Target, 2-phospho-L-lactate guanylyltransferase from Actinomycetes: MQATAYTYDPSDHSGSVLLDDGTPVPFDGAAFLAGGLRLLRPGQRVRIETEGEAAGLRVTLVTLQTF

Starting minibinder, 85 residues: SLAALARIAELKLERKEAGREIIAILQTKEVAAKRKHGEDVEAEEAEDNPAWDKEYEASIKGPEEKFKRRLARIKRELAEAEAAA

In silico complex, binder last:
């Protein structure tokens, strides 16, 4: 699914994205590194994969939309 | 309670509106920064450009702080409404 990069900490590669409905969802360094990116800028469009539902929803992958 | 459920729905709508606002601001400023620095607006992968990053971060600092405060209030009020539901 698509999202927008919101926060990113280059020290541990963690951050958050905003879903198109404005919901912020955090991601950890494993999800970021799995997508093959070197860095992320706020405002950048990304493709995410998630697992779980409702309160257990978590981001498992953050990458470029064309990847 | 019905009132608590209605409050939850209102807060979720406000969160959606706030998110749409900050997303539009971030995307507009990213495009503007790309054009100013001669980068390809359509390129997806971010480039390592410290001068651009510094200018861009300064341009979004105010909007980001406003969004953070609004989101923190909404999160607090959602927790209260959910506890009351």

The site on the target combined strand residues, including T4, Y6, L18 and P24, with loops around D21, L39 to P42, and L64 to T66. The binder covered it with two helices and the loop between them. All structures and binding outcomes here were computed, and none was measured. Each round made substitutions in the baseline, meaning the best binder up to that point.

Round 1 changed R to Q at position 15 and L to A at position 26, both in the first helix. Predicted affinity was neither raised nor lowered. Both original side chains had only grazed the target. The binder shifted, bringing its Q15 against target P24 and gaining a salt bridge to target D21, but losing one to target R41. These changes may have cancelled out, and the baseline stayed.

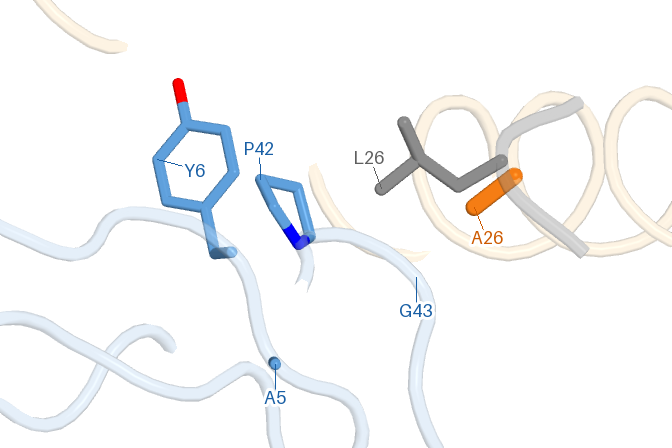
L to A at position 26 near target A5, Y6, P42 and G43, with the old side chain gray, the new one orange and target residues blue. Each close-up shows one of several predicted models, with close polar atoms joined by dashes; the description keeps to bonds found in a majority of the models.

In round 2, the variant with K to R at position 16 ranked about level with the baseline for predicted binding. Either positive side chain lay against target D21 from the first helix, and lysine was retained.

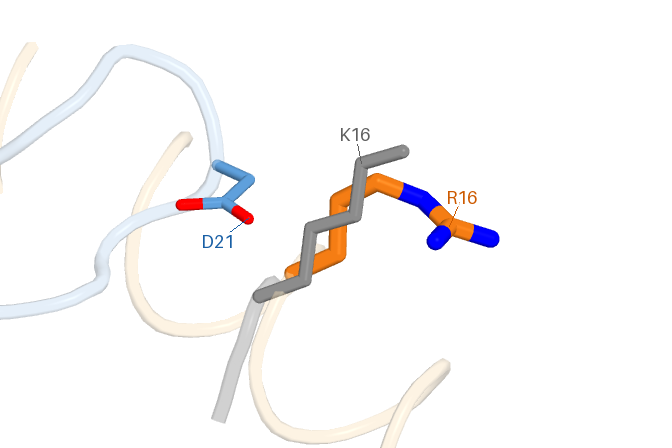
K to R at position 16, beside target D21.

Round 3 combined Q to D at position 27, in the first helix, with E to Q at position 44, in the loop. The interface was predicted to bind worse, and the pair was dropped. Binder E44 had hydrogen-bonded to target Q44 and T66, while Q27 made little contact. Losing the charge at 44 may have mattered, but the variant could not be placed reliably and neither substitution was isolated.

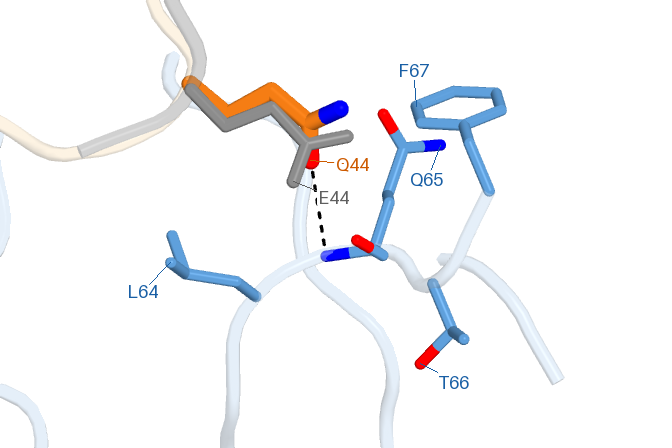
E to Q at position 44, with target L64, Q65, T66 and F67.

Round 4, E to L at position 30 with A to P at position 46, was a predicted gain for binding. In the first helix, leucine settled against target R41, G43 and Q44, where glutamate had hardly reached. Proline kept the loop's contacts with target L39 and R41 and added Q44. Better packing or a stiffer loop could explain the gain, and both substitutions entered the baseline.

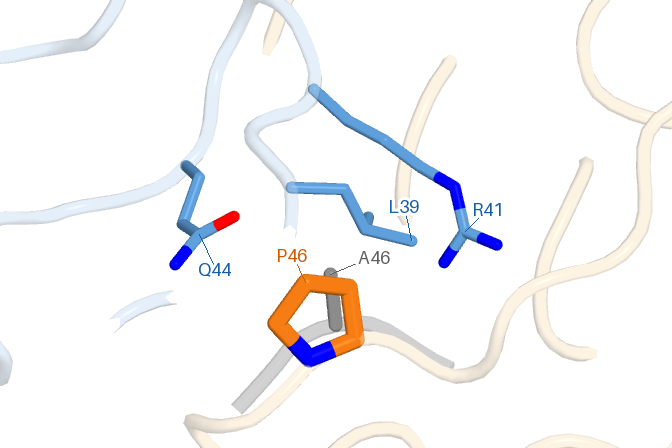
A to P at position 46, with target L39, R41 and Q44.

Round 5 tried K to S at position 16 and L to S at position 30. Expected affinity fell, so neither was kept. Binder S16 still touched target D21, but the small, polar S30 lost leucine's contacts, and binder I60 came off target P42. That suggests position 30 was responsible, without proving it.

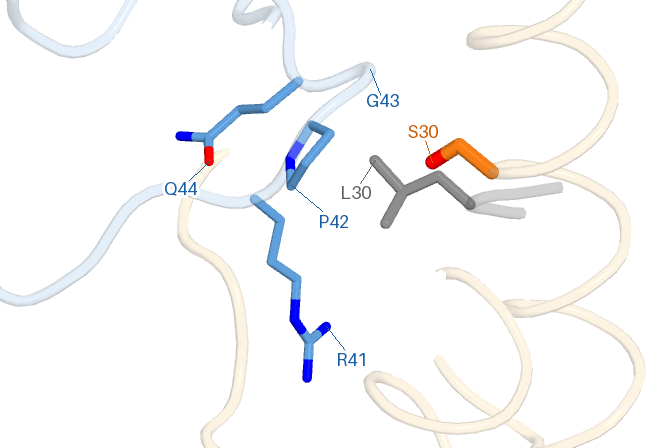
L to S at position 30, near target R41, P42, G43 and Q44.

In round 6, the variant with E to Y at position 44 and E to W at position 47 ranked far below the baseline for predicted binding and was set aside. These loop glutamates had made backbone hydrogen bonds to target Q44 and R41, respectively. Two bulky rings may have disrupted that fit, though there was no dependable model of the complex to show it.

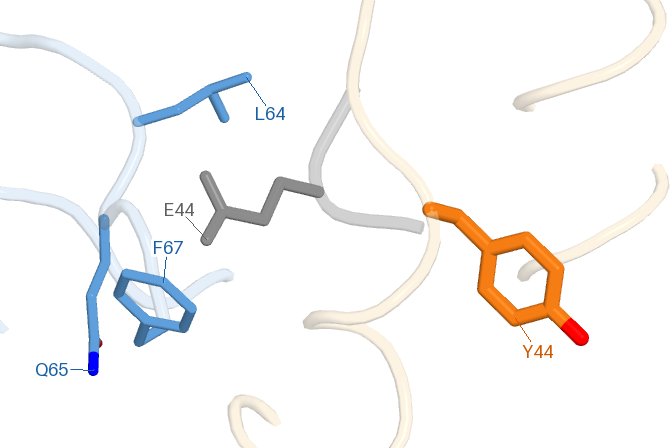
E to Y at position 44, with target L64, Q65 and F67.

With L to M at position 26 and L to A at position 71, round 7 was modelled to bind much as before. Methionine added contact with target Y6, while the short alanine in the second helix let go of target P24. One may have offset the other, and neither went forward.

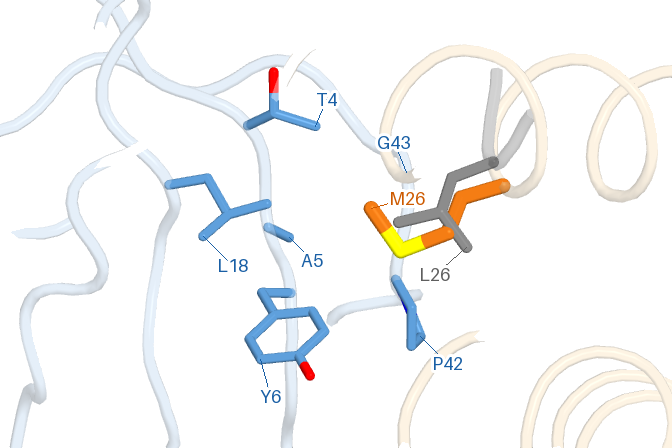
L to M at position 26, with nearby target residues including Y6, P42 and G43.

Round 8, P to L at position 46, was predicted to be binding-neutral. Leucine reached target L40 as well as proline's partners, but binder E44 lost a hydrogen bond to the backbone of target Q65. Proline stayed, although its rigid ring was apparently not essential.

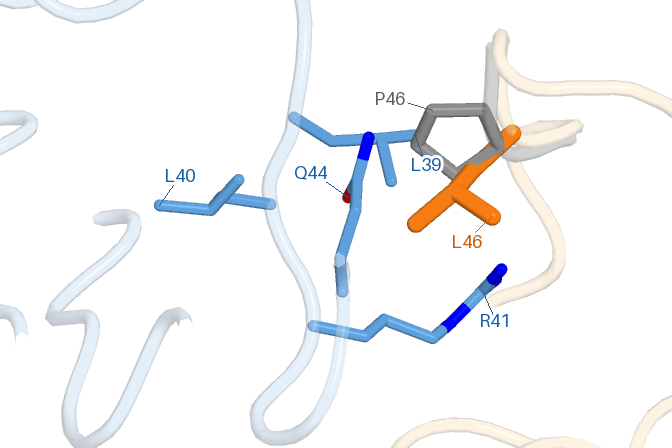
P to L at position 46, with target L39, L40, R41 and Q44.

Round 9 changed W to F at position 52, which raised predicted affinity and made a new baseline. Both rings rested on target R41 from the second helix, a common pairing for aromatics and arginine. The smaller ring may have fitted more comfortably, but the unchanged contacts did not explain the gain.

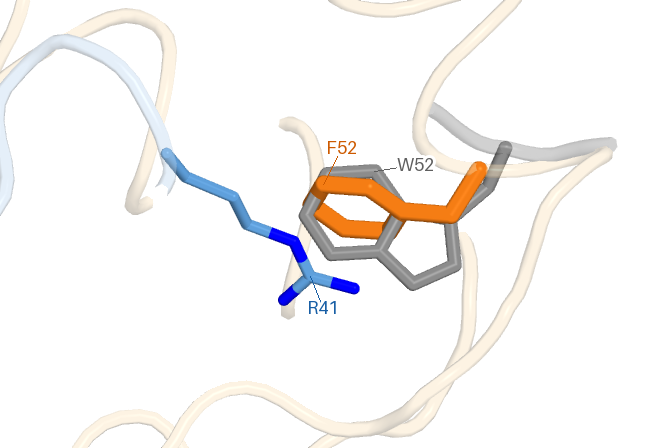
W to F at position 52, beside target R41.

In round 10, the variant with D to F at position 48 roughly tied with the baseline for computed binding. Either loop residue touched target L39, so a hydrophobic partner for that leucine offered no evident advantage. Aspartate remained.

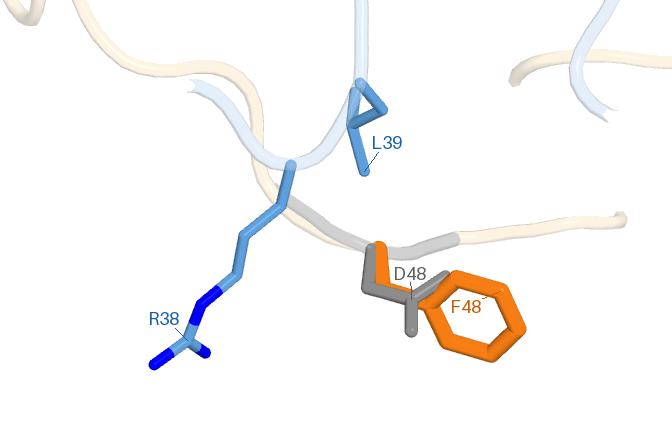
D to F at position 48, with target R38 and L39.

With E to M at position 64, round 11 was predicted to bind better, and methionine was carried forward. This second-helix position still lay against target Y6 but lost its backbone hydrogen bond to it. An uncharged, flexible side chain may suit that ring better. The benefit could also have been indirect, since binder R15 gained a salt bridge to target D21 and binder K16 gained a backbone hydrogen bond to the same residue.

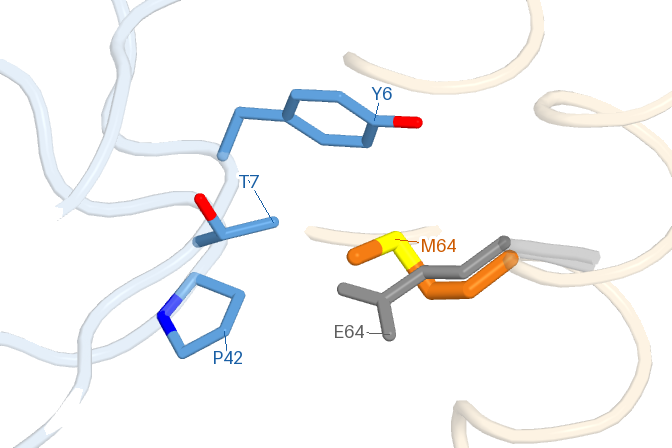
E to M at position 64, with target Y6, T7 and P42.

Round 12, I to V at position 23 with K to E at position 68, was a gain for predicted binding, and both joined the baseline. In the first helix, the smaller valine kept target T4 but gave up L18. In the second, glutamate added a hydrogen bond to target Y6, which also gained contact with binder L26 and a backbone hydrogen bond from binder M64. Closer engagement of that tyrosine is a plausible cause, though neither substitution was tested alone.

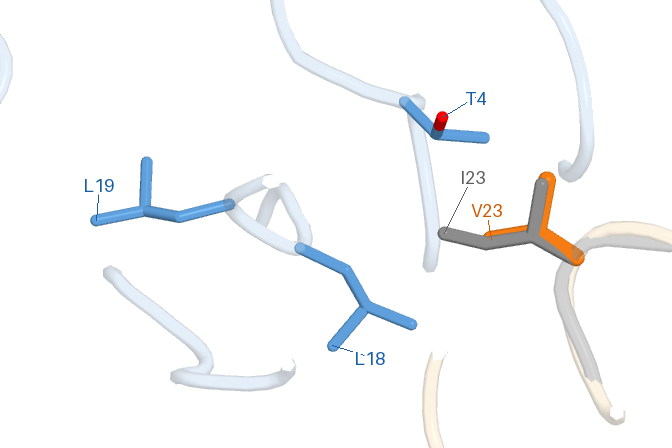
I to V at position 23, with target T4, L18 and L19.

Round 13 tried L to I at position 26, leaving expected affinity about where it was. Isoleucine, which branches nearer the backbone, held target P42 and G43 but lost Y6, and binder L30 slipped off target R41. Those contacts seemed dispensable here, and the baseline kept leucine.

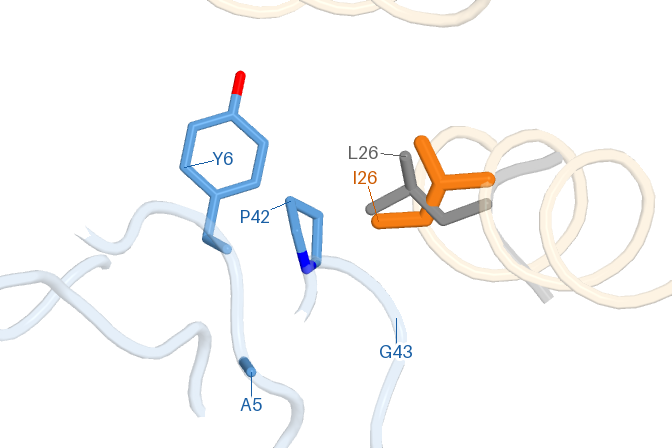
L to I at position 26, with target A5, Y6, P42 and G43.

In round 14, the variant with E to T at position 44 ranked far lower than the baseline for predicted binding and was rejected. Glutamate had touched target L64 and T66, with hydrogen bonds to Q44 and T66. Threonine made only a backbone hydrogen bond to target R41. This single substitution suggests that glutamate's reach and charge helped position the loop, consistent with rounds 3 and 6.

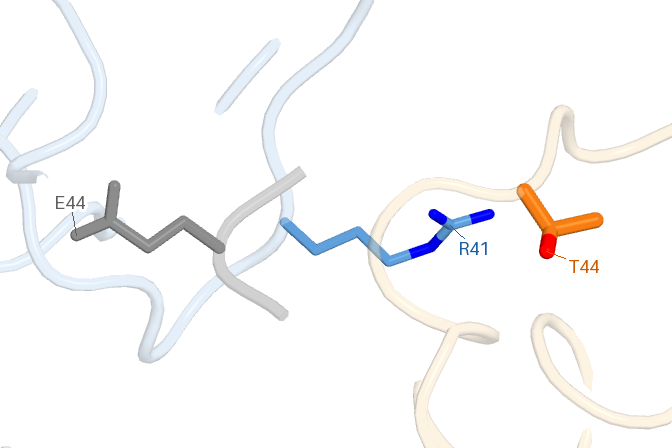
E to T at position 44 near target R41, with the old binder laid onto the new pose.

With M to V at position 64, round 15 was computed to bind about the same, so methionine stayed. Valine made no lasting contact with the target, while binder K16 replaced R15 in the salt bridge to target D21. Methionine's packing on target Y6 was therefore probably not the whole explanation for round 11.

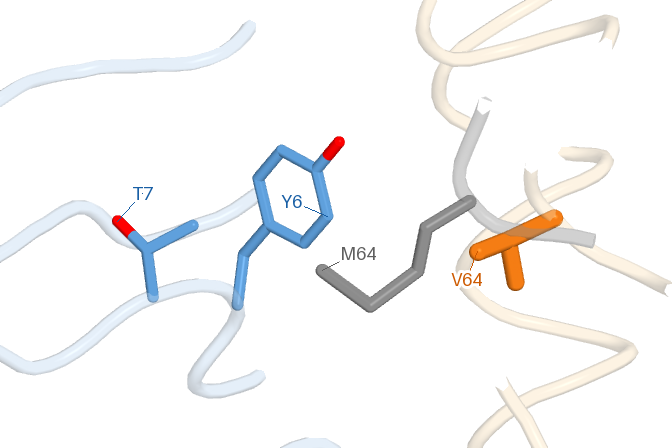
M to V at position 64, with target Y6 and T7.

Round 16, L to I at position 26 with M to F at position 64, was a predicted loss for binding and was not kept. Isoleucine again lost target Y6, while phenylalanine touched it without the backbone hydrogen bond. Since isoleucine alone had been neutral, the rigid, bulky ring was the likely problem, by itself or in combination.

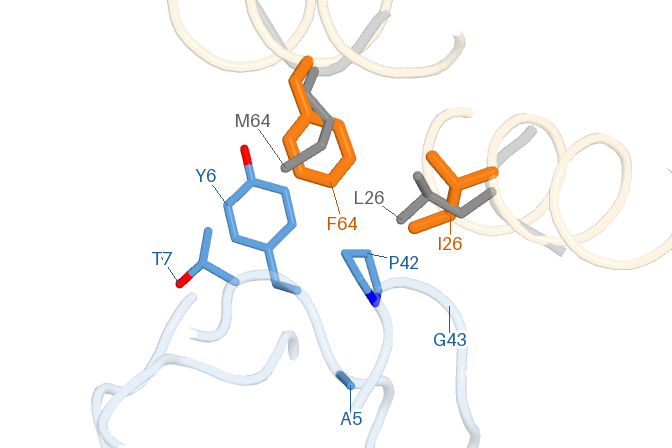
L to I at position 26 and M to F at position 64, with target A5, Y6, T7, P42 and G43.

The best design came from round 12 and ranked far above the start for predicted binding, with a confidently modelled interface. It carried V23, L30, P46, F52, M64 and E68: SLAALARIAELKLERKEAGREIVAILQTKLVAAKRKHGEDVEAEEPEDNPAFDKEYEASIKGPMEKFERRLARIKRELAEAEAAA

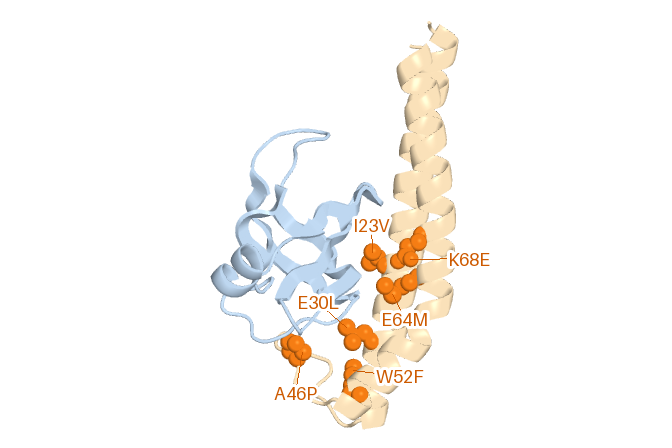
The final complex, with the target pale blue, the binder pale orange and side chains that differ from the start as orange spheres.

For this target, the predictions favored a binder loop with glutamate at 44, reaching target L64 and T66. Around target R41, they favored phenylalanine over tryptophan at binder position 52 and leucine at 30, with proline or leucine at 46, alongside salt bridges from binder E39 and D53. Around target Y6, the preferred binder had an uncharged, moderately sized residue at 64, packing from L26 and F67, and a hydrogen-bonding glutamate at 68, tested only together with valine at 23. Binder positions 16, 26 and 48 tolerated some variation. The predictions argued most strongly against replacing binder E44, and more tentatively against serine at 30 or phenylalanine at 64.